Substitutions in a minibinder against a P2X purinoreceptor 7 intracellular domain-containing protein from Clupeocephala

Target sequence: MFFALVPVVWGEERVGNTTWCRCGGCPPMPTVSESICCQEAGLEHVLRGHSCITVECTFSILCREVDVLEVAMLSLKDVRAESLDLFRLTAYRQFTLWARGHLGKKNRIPIPACVVSAIRAVFPSPEYRGFEYAYIYDDF

Starting binder sequence: QRPDRPRPKSDEDFVQFARDVLDFFNEEGGTLLEYFNRNGYPGMSQDDAERLMLFALEVLDDAQ

This is the structural model for those sequences.
């Protein structure tokens, strides 16, 4: 298998499995765009030889600590966090700043599945498909 | 099934979208999906809602 020197467009074959994961930390994801591993995301400068960015200590401090995230939220129009949605959004924003150095349109690569999973482990999403629930949210 | 209303397209749209959602959090203590359901994006997944809002926050940060 030869990987191109240009960005690769991912296909639907990645949805619902982890065959594309090289870091060992990705769960199956429900969309193509979310099915991306940290090893594929141009994050070599923060990975620094680790297999997964989620085991890097700076990641945990910036993205998984309530006290740190509460301070980071002050940059969001003086918003005070009381919701898991806001904690997760702030953690994603902190990740992007730390790992990519920029916010905004310059960074089009989605947050890796392993990063999403590690953040959701601390700040659970209210919507999910799990073994304990036998129904699926969709347009149906 | 896709939402009936188009997603924000211009930088101004994204800035206003981000501000509206943040005001909703502050004023009503609501959730992303609650905001989206009330404002013309029914059936949007949590993942899609978070991605859209994160991008909107990035546009807001660039504008400031």
């Amino acid at each position: 298998m030869f990987f191109a020197l240009v960005p690769v467009v991912w296909g639907e074959e990645r949805v619902g499995n982890t065959t594309w994961c090289r870091c060992g930390g990705c769960p199956p994801m429900p969309t193509v765009s979310e099915s991306i591993c940290c090893q594929e995301a141009g994050l070599e400068h923060v990975l620094r030889g680790h297999s997964c960015i989620t085991v890097e200590c700076t990641f945990s401090i910036l993205c998984r600590e309530v006290d740190v995230l509460e301070v980071a939220m002050l940059s969001l129009k003086d918003v005070r966090a009381e919701s898991l949605d806001l904690f997760r959004l702030t953690a994603y924003r902190q990740f992007t700043l730390w790992a990519r150095g920029h916010l905004g349109k310059k960074n089009r690569i989605p947050i890796p599945a392993c990063v999403v999973s590690a953040i959701r482990a601390v700040f659970p999403s209210p919507e999910y498909r799990g073994f304990e629930y036998a129904y699926i949210y969709d347009d149906f | 099934q896709r939402p009936d209303r188009p997603r924000p397209k211009s930088d101004e749209d994204f800035v206003q979208f981000a501000r509206d959602v943040l005001d909703f959090f502050n004023e009503e203590g609501g959730t992303l999906l609650e905001y989206f359901n009330r404002n013309g994006y029914p059936g949007m997944s949590q993942d899609d809602a978070e991605r859209l809002m994160l991008f909107a926050l990035e546009v807001l940060d660039d504008a400031q």

All structures and binding effects described here were predicted by computation, and none was measured.

(1) Tyr41Trp with Phe55Arg was predicted to stabilize the complex, and this mutant became the baseline. Binder loop position 41 made no persistent target contact with either side chain. In helix 3, Phe55 had packed against target Lys105, whereas Arg55 only grazed target Arg108 and Phe140. Binder Glu58 gained a salt bridge to target Arg108, and binder Leu54 reached target Leu89, so the benefit may have been indirect.

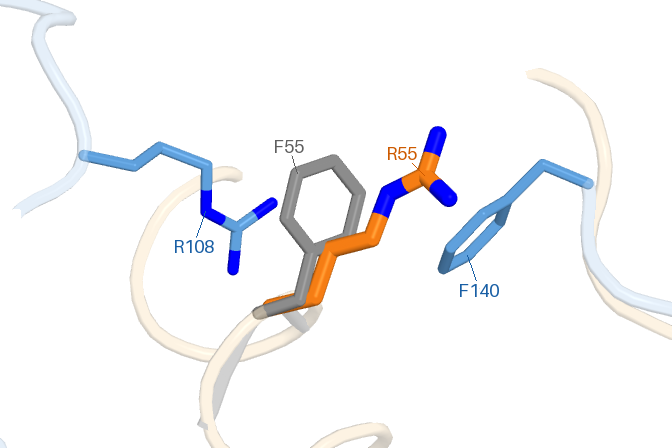
Phe55Arg near target Arg108 and Phe140, with the old binder laid onto the new pose (old side chain gray, new orange, target residues blue). Each close-up shows one of several predicted models, with close polar atoms joined by dashes; a bond that most other predictions lack is treated as absent in the text.

(2) Leu33Met with Asp61Tyr was expected to give a much weaker binder. Position 33, in helix 2, skimmed target Asp85 in both forms. In helix 3, Tyr61 lay against target Ser75, Leu76 and Arg93, but lacked the salt bridge Asp61 had made to that arginine. The binder shifted, suggesting that the added packing could not replace the charge pair.

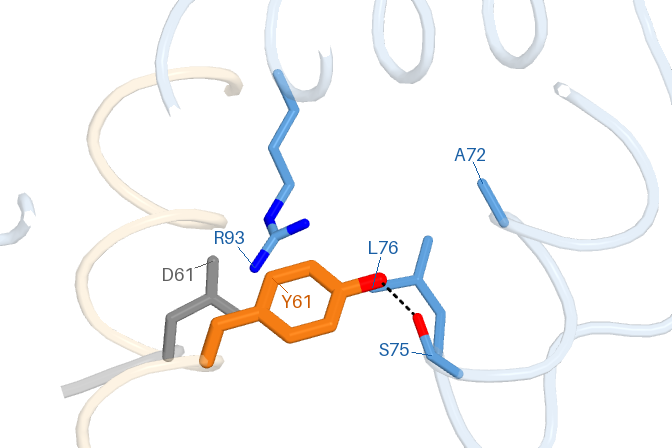
Asp61Tyr with target Ser75, Leu76 and Arg93.

(3) Gln46Arg with Arg51Tyr, both in helix 3, was predicted to destabilize the complex. Gln46 had rested on target Tyr128, while Arg46 made only glancing contacts, including one with the like-charged target Arg88. Tyr51 gave up a salt bridge to target Glu34 and, in an altered pose, met target Phe131 and Tyr137. Either substitution could have been responsible.

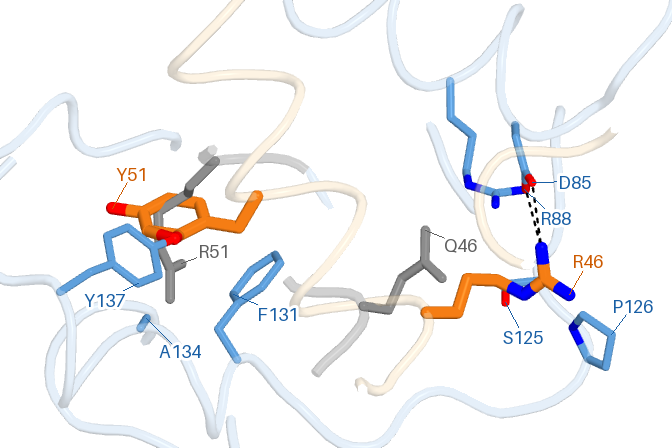
Gln46Arg and Arg51Tyr with target Asp85, Arg88, Phe131 and Tyr137.

(4) The Arg7Gln, Leu33Arg mutant was expected to be a weaker binder. Loop residue 7 exchanged a marginal contact with target Asp139 for packing on target Tyr135, and Arg33 formed a new salt bridge to target Glu127. Binder Phe25 lost contact with target Asp85, but these changes did not clearly explain the decline.

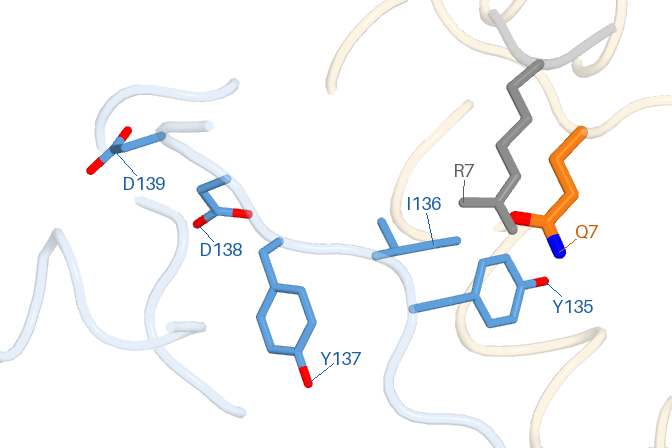
Arg7Gln beside target Tyr135 and Asp139.

(5) Val59Ala alone was predicted to give a stronger binder and was carried forward. This helix 3 position had no lasting target contact before or after, implying an indirect effect. In helix 1, binder Leu22 gained packing on target Lys77 and binder Asp23 formed a salt bridge to it. Binder Asp47 also no longer sat near the like-charged target Glu34.

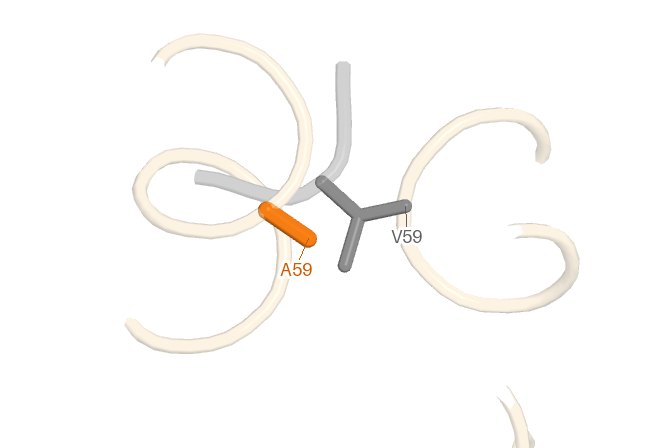
Val59Ala, with no target residue close enough to be drawn.

(6) Combining Glu50Ala and Asp62His in helix 3 was predicted to destabilize the complex severely, and no reliable binding mode emerged. Glu50 had formed salt bridges to target Arg88 and Arg120, and Asp62 another to target Arg100. Removing both carboxylates probably left this basic surface without enough charge partners, although their separate contributions were unresolved.

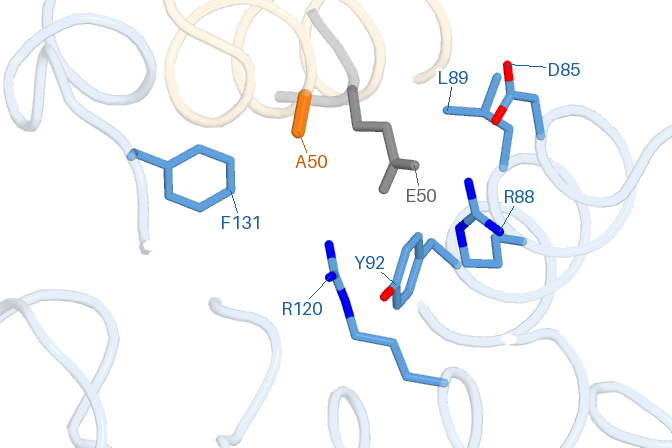
Glu50Ala, laid onto the earlier design's pose, with target Asp85, Arg88 and Arg120.

(7) Phe25Tyr with Met53Ile was expected to make a far weaker binder. In helix 1, Phe25 had packed on target Leu86, whereas Tyr25 hydrogen-bonded to target Asp85. Position 53, in helix 3, stayed against target Leu89. The hydroxyl may have suited the leucine patch poorly, or the branched isoleucine may have strained the helix.

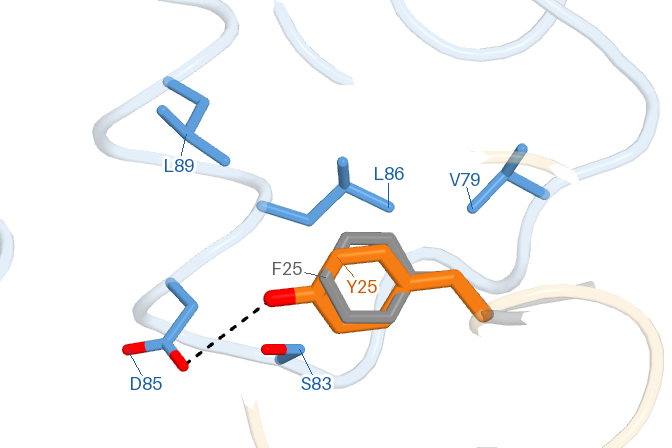
Phe25Tyr with target Asp85, Leu86 and Leu89.

(8) Glu58Asp left predicted stability essentially unchanged and was not retained. The shorter helix 3 side chain still touched target Arg108 but no longer formed the salt bridge, which suggested that this particular pair contributed little.

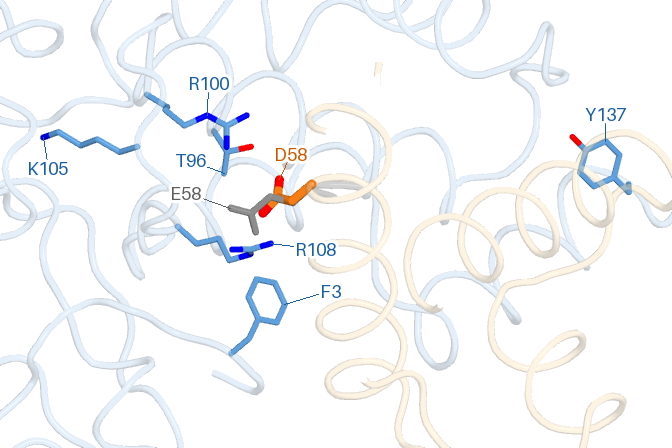
Glu58Asp near target Arg100, Lys105 and Arg108.

(9) With Arg2Pro and Arg19Asn, the design was expected to be a stronger binder, and it became the baseline. Loop position 2 remained without stable target contacts. In helix 1, Asn19 packed on target Lys77, where Arg19 had made no consistent contact, and binder Phe25 regained target Asp85. Removing a positive charge near the lysine plausibly helped, though neither substitution was tested alone.

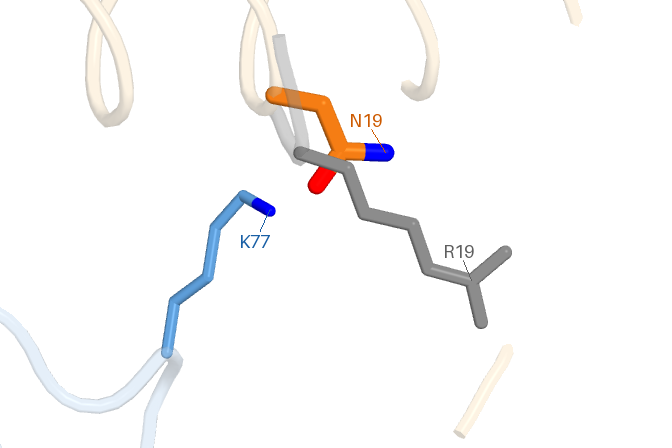
Arg19Asn beside target Lys77.

(10) A large predicted destabilization followed Leu33Ile with Glu50Arg, and the binder could not be placed with confidence. Leu33 had packed on target Glu127. Glu50 had paired with target Arg88 and hydrogen-bonded to target Tyr128. Reversing its charge probably introduced repulsion, consistent with the result for the mutant carrying Ala50.

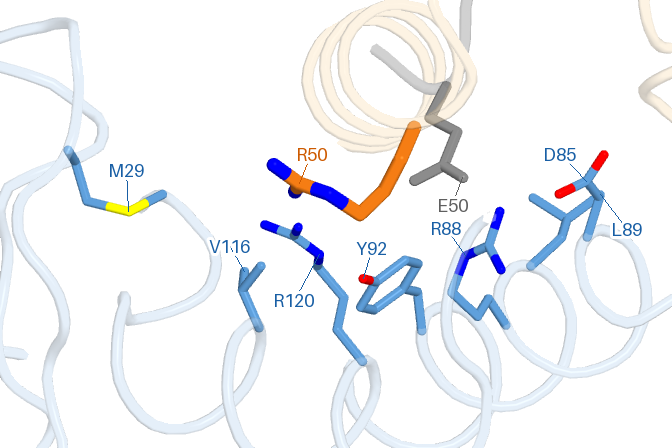
Glu50Arg with target Asp85, Arg88 and Arg120.

(11) Leu22Val with Asp61Met was expected to yield a much weaker binder. In helix 1, Leu22 had spanned target Leu76, Lys77 and Val79, but the shorter valine reached only Val79. Met61, like Tyr61 earlier, touched target Arg93 without a salt bridge. Both losses may have contributed to the accompanying shift in pose.

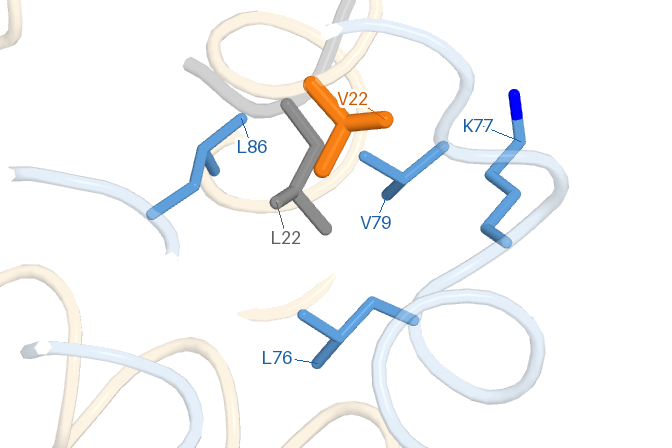
Leu22Val with target Leu76, Lys77 and Val79.

(12) Gln46Asp by itself was predicted to destabilize the complex greatly. Gln46 had hydrogen-bonded to target Asp85 and packed on target Glu127 and Tyr128, whereas Asp46 merely brushed target Pro126 in a displaced pose. Aspartate is shorter, lacks the amide's hydrogen-bond donor and was probably repelled by the two acidic target residues.

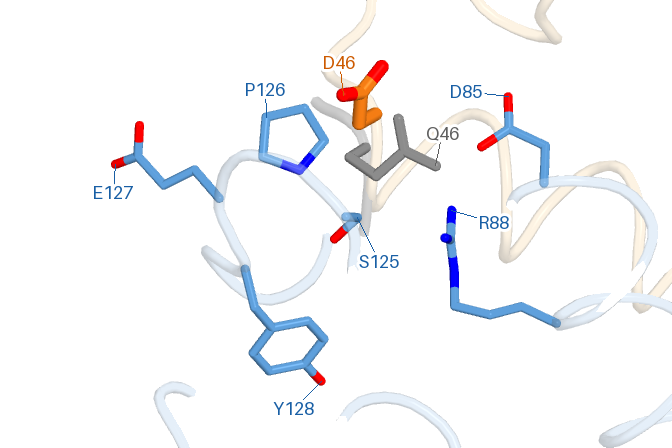
Gln46Asp with target Asp85, Pro126, Glu127 and Tyr128.

(13) The Asp23Val, Leu57Ala mutant was expected to be a far weaker binder. Val23 abolished the helix 1 salt bridge to target Lys77. In helix 3, Leu57 had lightly touched target Leu76 and Leu89; after the binder moved, Ala57 met target Tyr92 and hydrogen-bonded through its backbone to target Thr96. The missing charge and reduced bulk may both have favored this rearrangement.

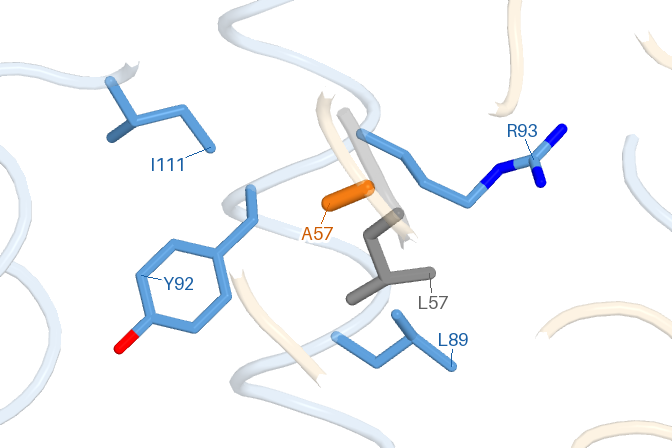
Leu57Ala with target Leu89 and Tyr92, the old binder laid onto the new pose.

(14) Phe25Gln with Leu60Tyr was predicted to destabilize the complex. Phe25 had covered target Asp85, Leu86 and Leu89, but Gln25 scarcely reached target Ala81 and Leu86. In helix 3, Tyr60 kept the packing on target Leu76 and added a hydrogen bond to its backbone. The pose changed, and the lost nonpolar contact at position 25 probably outweighed that addition.

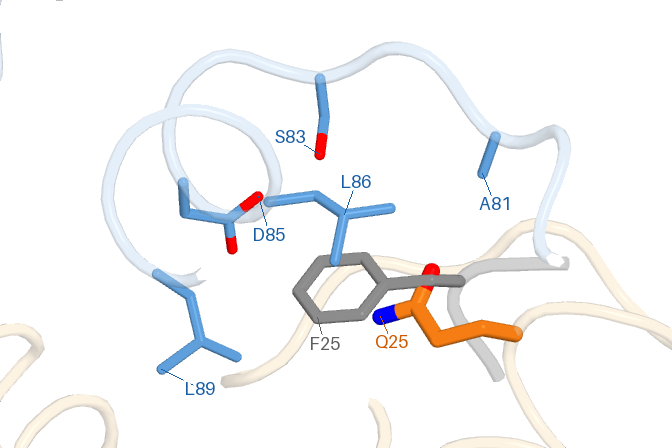
Phe25Gln with target Ala81, Asp85, Leu86 and Leu89.

(15) Leu22Arg with Asp47Arg was expected to produce a much weaker binder. Arg22 retained only faint contact with target Leu76 and Lys77. In helix 3, Asp47 had paired with target Arg120, whereas Arg47 paired with target Glu34 as the binder shifted. Both new arginines replaced partners of basic target residues, making repulsion a plausible cause.

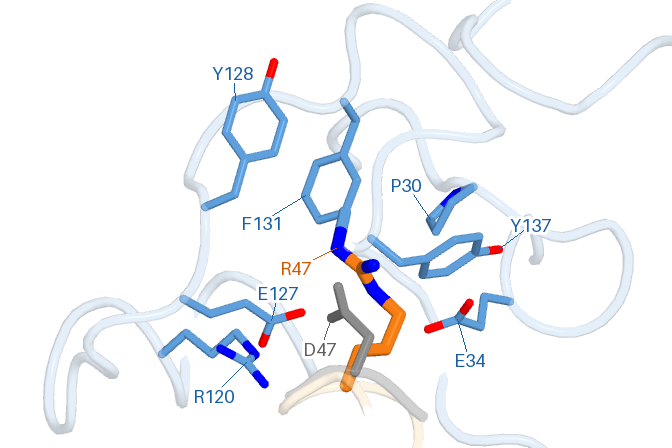
Asp47Arg with target Pro30, Glu34 and Arg120.

(16) Asn19Asp with Leu60Val had no appreciable effect on predicted stability, and the baseline was kept. Asp19 added a salt bridge to target Lys77. Val60 lost contact with target Leu76, which binder Leu57 now packed against. The changes may have cancelled, or each may have mattered little.

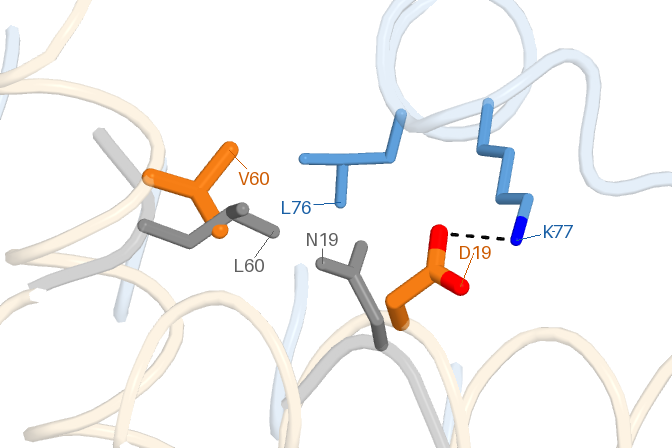
Asn19Asp and Leu60Val with target Leu76 and Lys77.

The best design was mutant 9, carrying Arg2Pro, Arg19Asn, Tyr41Trp, Phe55Arg and Val59Ala. Its interface was modelled with confidence, and it was expected to be a much stronger binder than the starting design.

Final binder sequence: QPPDRPRPKSDEDFVQFANDVLDFFNEEGGTLLEYFNRNGWPGMSQDDAERLMLRALEALDDAQ

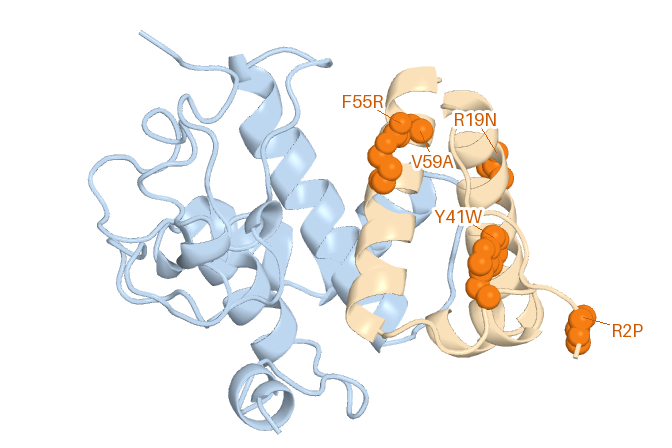
The final complex, with the target pale blue, the binder pale orange and side chains differing from the start as orange spheres.

Overall, the predictions favored acidic binder residues facing the target's basic ones: Glu50 at Arg88, Asp47 at Arg120, Asp61 at Arg93 and Asp23 at Lys77. They also favored nonpolar packing, with binder Leu22 on target Leu76 and Val79, and binder Phe25 on target Leu86 and Leu89. These preferences were inferred from paired substitutions. The clearest isolated preference was for neutral Gln46 over aspartate beside target Asp85 and Glu127. Improvements came from peripheral positions and left these central side chains intact, while positions 58 and 60 appeared more tolerant. The changes to avoid, according to the predictions, were removing or reversing those four acidic charges, charging position 46, and making residues 22 or 25 smaller or more polar, even where a new hydrogen bond or salt bridge appeared in exchange.